The starting design is an 82-residue minibinder that lays three strands against the CUB domain of mouse Seizure 6-like protein 2.

Target sequence: CGGELSEPAGVVLSPDWPQSYSPGQDCVWGLHVQEEKRILLQVEILNVREGDMLTLFDGDGPSARVLAQLRGPQPRRRLLSSGPDLTLQFQAPPGPPNPGLGQGFVLHFKEV

Starting design: HIRALGVKAREDKDGFVVILPLLEEETGEDELVIVDIPRSDAVDNTMVFSYRDEDGDVLDFTVRLENGKTTWSARDSRGNNQ

Predicted structure:
Amino acid sequence: CGGELSEPAGVVLSPDWPQSYSPGQDCVWGLHVQEEKRILLQVEILNVREGDMLTLFDGDGPSARVLAQLRGPQPRRRLLSSGPDLTLQFQAPPGPPNPGLGQGFVLHFKEV
Amino acid sequence: HIRALGVKAREDKDGFVVILPLLEEETGEDELVIVDIPRSDAVDNTMVFSYRDEDGDVLDFTVRLENGKTTWSARDSRGNNQ
């Protein structure tokens, strides 16, 4: 899971989507668009188990400023980076899965 | 007019799931469409299908999934490739 995406638009999916994800996840995606552009991230589907989390970092790498931490079910929403880079980290601890179906997430991004 | 951006496919137990991020160019609004393609409708992991929106705009897709990588093309009703 994870990887670097240097396209002007794309989709980020939870592991095993459309099936439920397994516990023990630490996935990191780097999103990179043209230097003069920003990234609009749209949460289309997000329903992660209790205690699992999707963190958005506003920049290149997980040392960048946290833009959002998304837990549990989320409505459709939009988040906008300050620059051409956005980092996503999905964490689910190992061991027995926390309560919830673990449907996962579908994220759509595009440069703007 | 609608335009497809960043199409992605995944294999599922009963076939394939194809995610179509669509942009309405006149309004700038996005829509994410999810299409289930039965395995019987795919040839060598290549899926050919059409999407029609409520305004009657049509996109004809060719989508291939190989080693987890999606390659795709789309052609609108006027014959323009995307």

The binder's first two strands cover a largely hydrophobic patch formed by the target's Val11, Leu13, Trp17 and Pro18, and binder Arg10 hydrogen-bonds to the backbone of the loop carrying Trp17. The third strand reaches across target Glu44, Val106 and His108 and forms a salt bridge with Lys110. All structures and binding outcomes here are predictions, with no measured affinities behind them. Each trial mutates the current lead, which at first is the starting design.

## Trial 1: I34L

Binder Ile34, in the third strand, rests against target Trp17. With leucine there, the design scores below the current lead. Leu34 makes no lasting contact with the target, and binder Arg10 loses its hydrogen bond to the Trp17 backbone. The two side chains are the same size, so isoleucine's branching probably fits better.

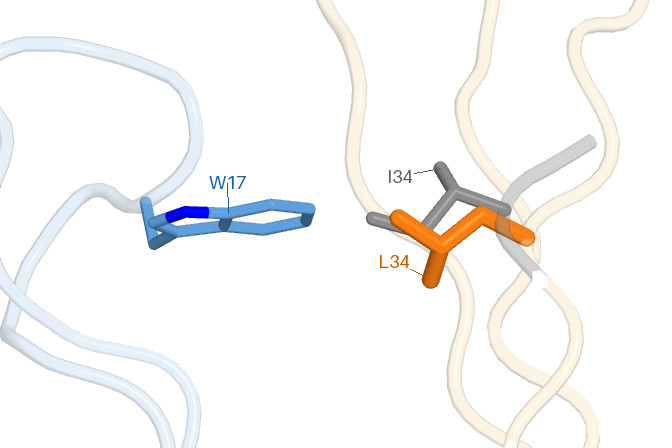
I34L beside target Trp17, with the old side chain in gray, the new one in orange and the target in blue. Only one of the repeated predictions is pictured each time, with dashes for its possible hydrogen bonds; some don't hold up in repeat predictions, and the text doesn't count them.

## Trial 2: L32K

Binder Leu32, also in the third strand, lies across target Glu44, Val106 and His108. Predicted affinity falls sharply with lysine, and the model finds no reliable placement for the binder. Although Glu44 offers an opposite charge, partly burying a lysine probably costs more than that pairing could return.

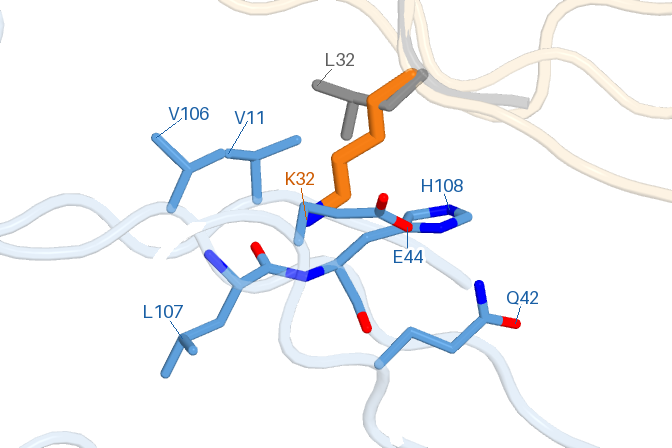
L32K overlaid on the lead's pose, near target Glu44, Val106 and His108.

## Trial 3: G6M

In the first strand, binder Gly6 only grazes target Ala9, Gly10 and Val11. The methionine variant comes out behind in the prediction. Its binding mode is uncertain, but a long side chain may need more room than this gap offers.

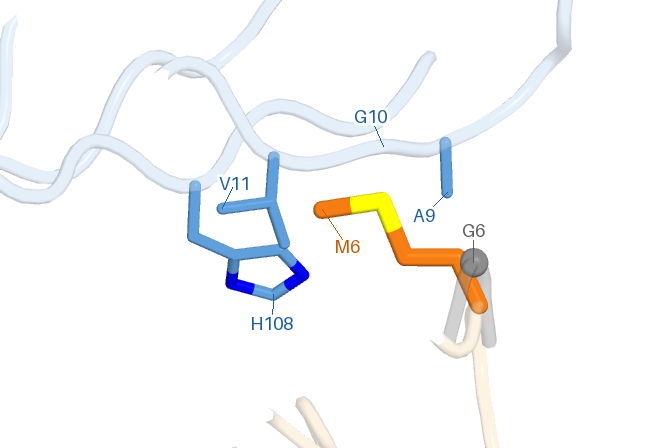
G6M overlaid on the lead's pose, near target Ala9, Gly10 and Val11.

## Trial 4: K8G+R10M

Binder Lys8 touches target Val11 and Leu13, while binder Arg10 meets Leu13 and hydrogen-bonds to the backbone of Ser14 and Trp17. Together, the mutations are predicted to diminish binding greatly, and no dependable complex emerges. Methionine cannot replace arginine's hydrogen bonds, and glycine tends to destabilize strands, so either could be responsible.

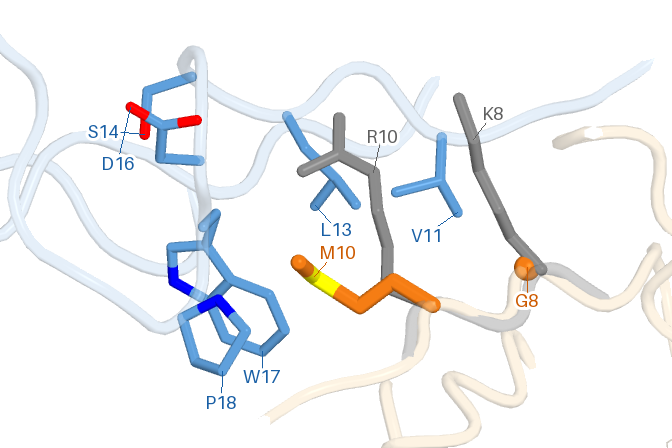
K8G+R10M overlaid on the lead's pose, with target Val11, Leu13, Ser14 and Trp17.

## Trial 5: D12E+D30I

Binder Asp12, in a loop, touches target Pro18 and hydrogen-bonds to Gln19. Binder Asp30 supplies the third strand's salt bridge to target Lys110. The double mutant is far less likely to bind, by the model, and its position is unresolved. Isoleucine cannot form the salt bridge, and the longer glutamate may misplace the hydrogen bond, but the trial does not separate these effects.

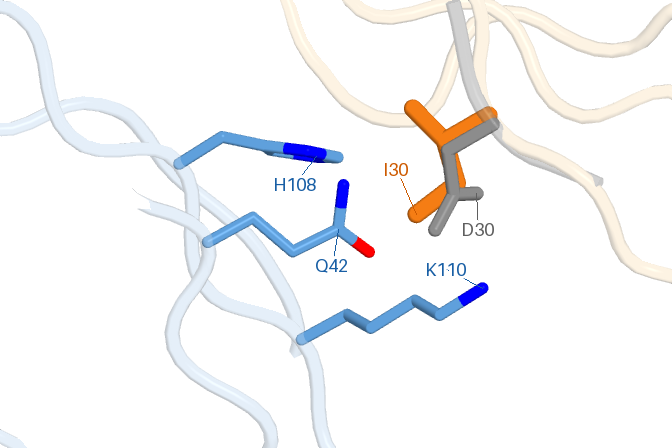
D30I overlaid on the lead's pose, near target Gln42, His108 and Lys110.

## Trial 6: K8A+I19V

Binder Lys8 and Ile19, on the first and second strands, both contact target Val11 and Leu13, and Ile19 also reaches Trp17. Shortening both comes out ahead in the prediction, and this variant becomes the current lead. Ala8 just brushes Val11, Val19 sits against Val11 and Trp17, and binder Pro21 gains contact with Val11. Smaller side chains may let the sheet settle more closely, though neither mutation can be credited alone.

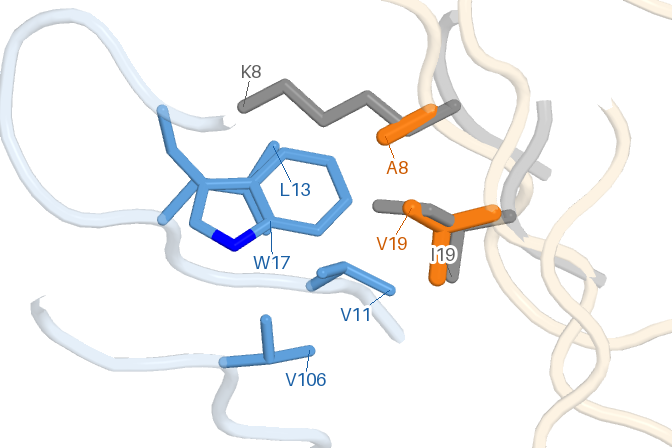
K8A+I19V with target Val11, Leu13, Trp17 and Val106.

## Trial 7: K13Y

Binder Lys13 is a loop residue in glancing contact with target Gln19. Predicted affinity falls when it becomes tyrosine. Tyr13 both leans on Gln19 and hydrogen-bonds to it, but the binder shifts, and its Asp30 loses a hydrogen bond to target Gln42 that the lead has. A local gain can apparently be outweighed by disturbance elsewhere.

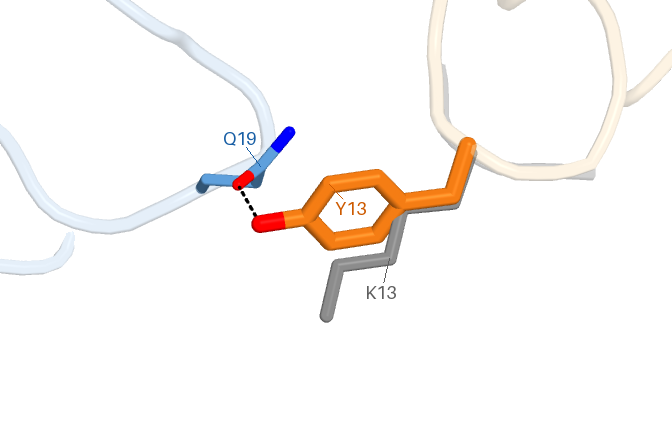
K13Y beside target Gln19.

## Trial 8: A8V

Binder Ala8 makes only light contact with target Val11. Valine scores about level with it, so the lead keeps alanine. Val8 meets Val11 more fully, which suggests that extra hydrophobic contact here is worth little.

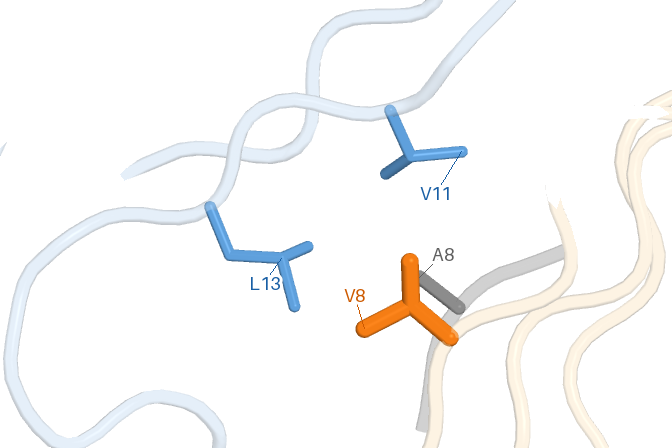
A8V beside target Val11 and Leu13.

## Trial 9: V19M

Binder Val19 sits in the middle of the interface, against target Val11 and Trp17. The methionine variant scores far below the current lead and cannot be placed with confidence. Valine and isoleucine both fit here, so the site probably prefers a compact, beta-branched side chain to a long, flexible one.

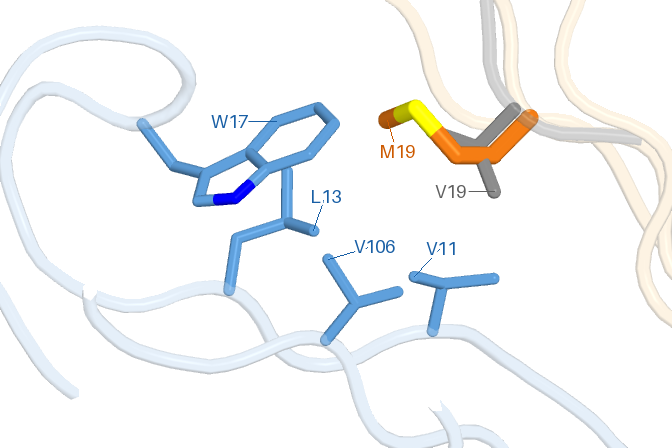
V19M among target Val11, Leu13, Trp17 and Val106.

## Trial 10: G6T+L32R

Binder Gly6 skims target Ala9, Gly10 and Val11, and binder Leu32 covers Glu44, Val106 and His108. Replacing both sends predicted affinity steeply down, leaving no trustworthy pose. Arginine may repeat the trouble lysine had at position 32, putting a charge where a hydrophobic group belongs. Threonine's own effect remains unknown.

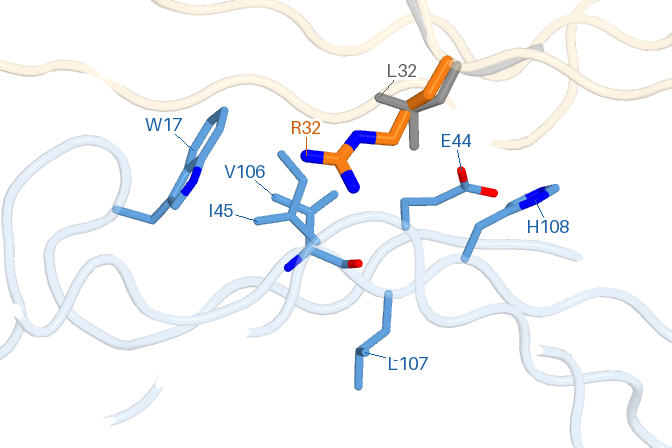
L32R overlaid on the lead's pose, near target Glu44, Val106 and His108.

## Trial 11: D30T

In the current lead, binder Asp30 pairs with target Lys110 and hydrogen-bonds to Gln42. Threonine comes out far behind in the prediction, with no settled binding mode. It is polar and suits strands, so the missing negative charge is the likeliest cause.

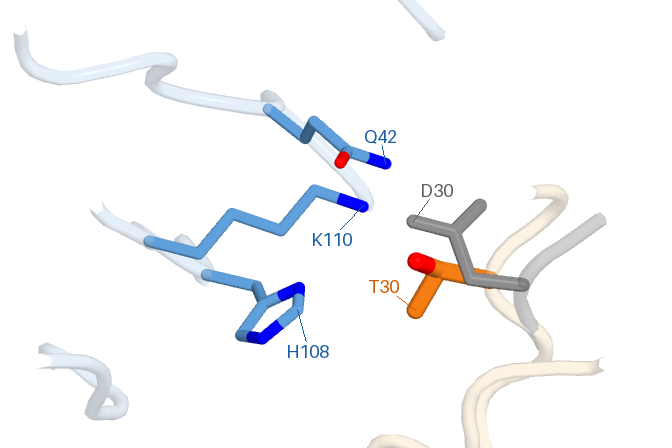
D30T overlaid on the lead's pose, near target Gln42, His108 and Lys110.

## Trial 12: P21F

Binder Pro21, in the second strand, contacts target Val11 and His108. Phenylalanine is predicted to boost binding greatly, and the mutation is carried forward. Its ring lies against target Ala9, His108 and Lys110. Elsewhere, binder Leu5, Ala8 and Arg10 gain contact with target Ala9, Leu13 and Trp17 respectively, although Asp30 loses its hydrogen bond to target Gln42. The ring probably covers surface that proline could not reach, and removing proline may also make the strand more regular.

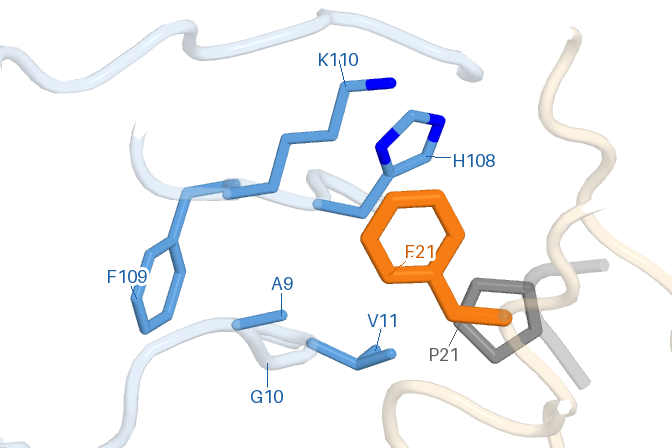
P21F with target Ala9, Val11, His108 and Lys110.

## Trial 13: R10L+F21N

Binder Arg10 now lies along target Leu13 and Trp17 and hydrogen-bonds to their backbone and that of Ser14. Binder Phe21 covers target Ala9, His108 and Lys110. With both replaced, the design is much less likely to bind, by the model, and has no clear placement. Leucine's side chain cannot hydrogen-bond and asparagine lacks a broad nonpolar face, so either loss could explain the drop.

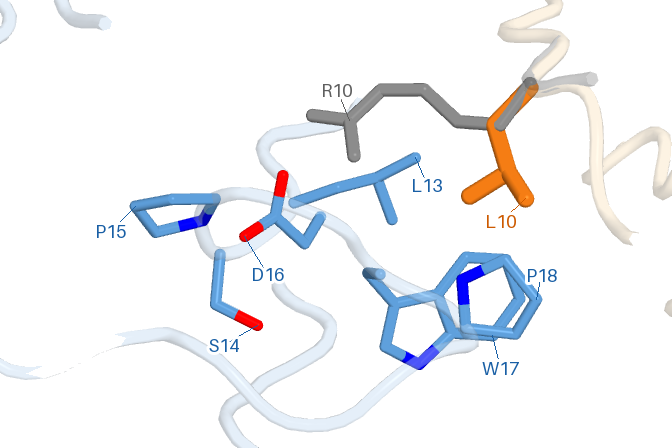
R10L overlaid on the lead's pose, beside target Leu13 through Pro18.

## Trial 14: D30A

Binder Asp30 still forms its salt bridge with target Lys110. Trimming it to alanine lowers predicted affinity sharply and leaves the complex poorly defined. Because this lead already lacks the hydrogen bond to target Gln42, the result points more directly to the charge pair.

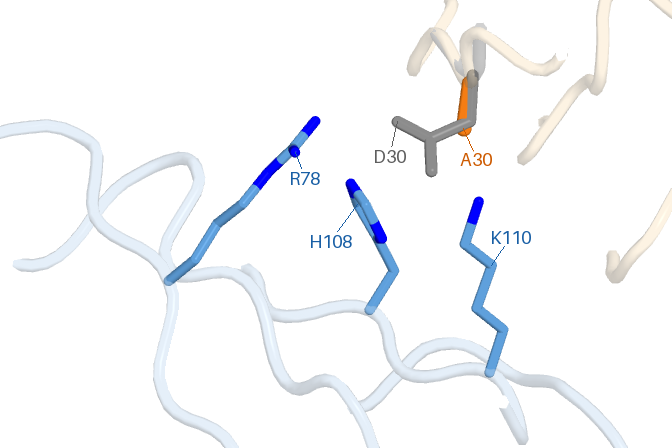
D30A overlaid on the lead's pose, near target Arg78, His108 and Lys110.

## Trial 15: F21I+D30T

Binder Phe21 and Asp30 both engage target Lys110, with the ring also touching Ala9 and His108. This variant scores far below the current lead, and the model cannot seat it reliably. D30T was very costly by itself and may account for the result, so little can be concluded about isoleucine at position 21.

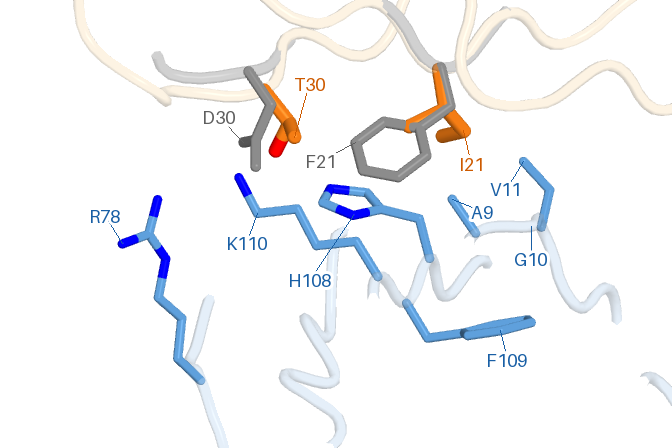
F21I+D30T overlaid on the lead's pose, near target Ala9, His108 and Lys110.

## Trial 16: V17M

Binder Val17, in the second strand, rests on target Trp17 and Pro18. Methionine is predicted to diminish binding. It touches the same residues, so the contacts do not explain the loss, though valine's rigidity and preference for strands may matter.

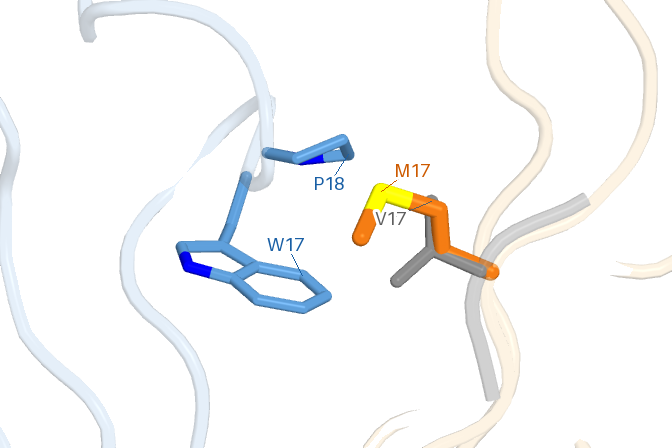
V17M against target Trp17 and Pro18.

## Trial 17: V19F+D30Q

Binder Val19 meets target Val11 and Trp17, while binder Asp30 pairs with Lys110. The double mutant comes out well behind in the prediction, a large loss with no convincing pose. Phenylalanine may crowd the central patch, and glutamine is uncharged. Both explanations agree with earlier single mutations, but neither is isolated here.

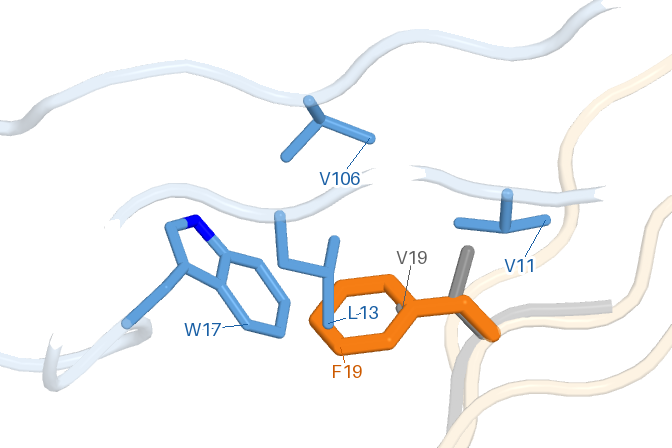
V19F overlaid on the lead's pose, among target Val11, Leu13, Trp17 and Val106.

## Trial 18: G6A

In the current lead, binder Gly6 scarcely reaches target Val11. Predicted affinity rises with alanine, and the mutation is kept. The new methyl group nestles against target Gly10, although binder Leu5 and Ala8 lose contact with target Ala9 and Leu13 respectively. Given methionine's earlier result, the gap probably has room for only a small side chain.

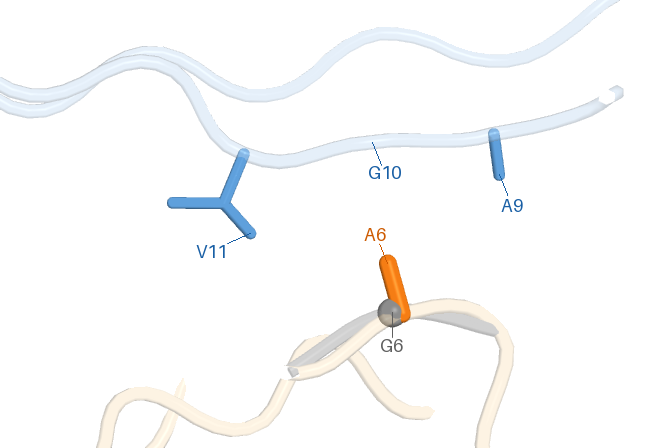
G6A beside target Ala9, Gly10 and Val11.

## The final design and what the target favors

The best design overall carries G6A+K8A+I19V+P21F. It scores far above the starting design, and its interface is predicted with confidence.

Final design: HIRALAVAAREDKDGFVVVLFLLEEETGEDELVIVDIPRSDAVDNTMVFSYRDEDGDVLDFTVRLENGKTTWSARDSRGNNQ

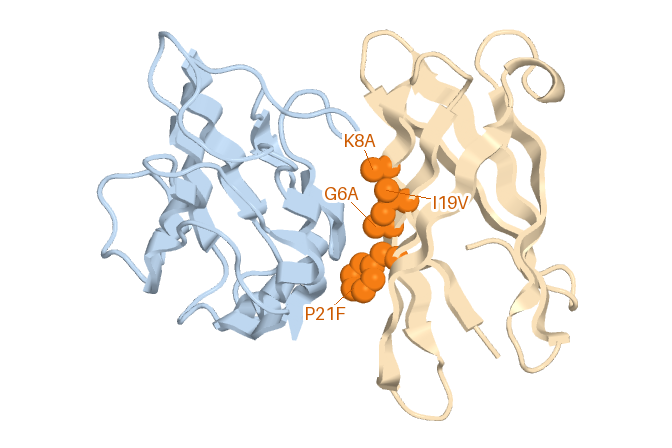
The final complex, with the target in pale blue, the binder in pale orange and the side chains that differ from the start as orange spheres.

The predictions favor compact hydrophobic side chains over the target's Val11, Leu13, Trp17 and Pro18: valine at binder positions 17 and 19, isoleucine at 34, and alanine or valine at 8. Alanine suits position 6, opposite target Gly10. Bulk is rewarded at position 21, where an aromatic ring spans target Ala9, His108 and Lys110, while leucine at 32 covers Val106 and its neighbors.

Polar contacts flank this center. The best supported is the salt bridge from binder Asp30 to target Lys110. Binder Arg10 and Asp12 hydrogen-bond to the target's loop and appear worth keeping, though each was replaced only alongside another mutation.

The predictions argue against methionine at positions 6, 17 and 19, a positive charge at 32 and a neutral residue at 30. They also disfavor gaining a peripheral contact, as tyrosine does at 13, when it comes with a shift in how the binder sits.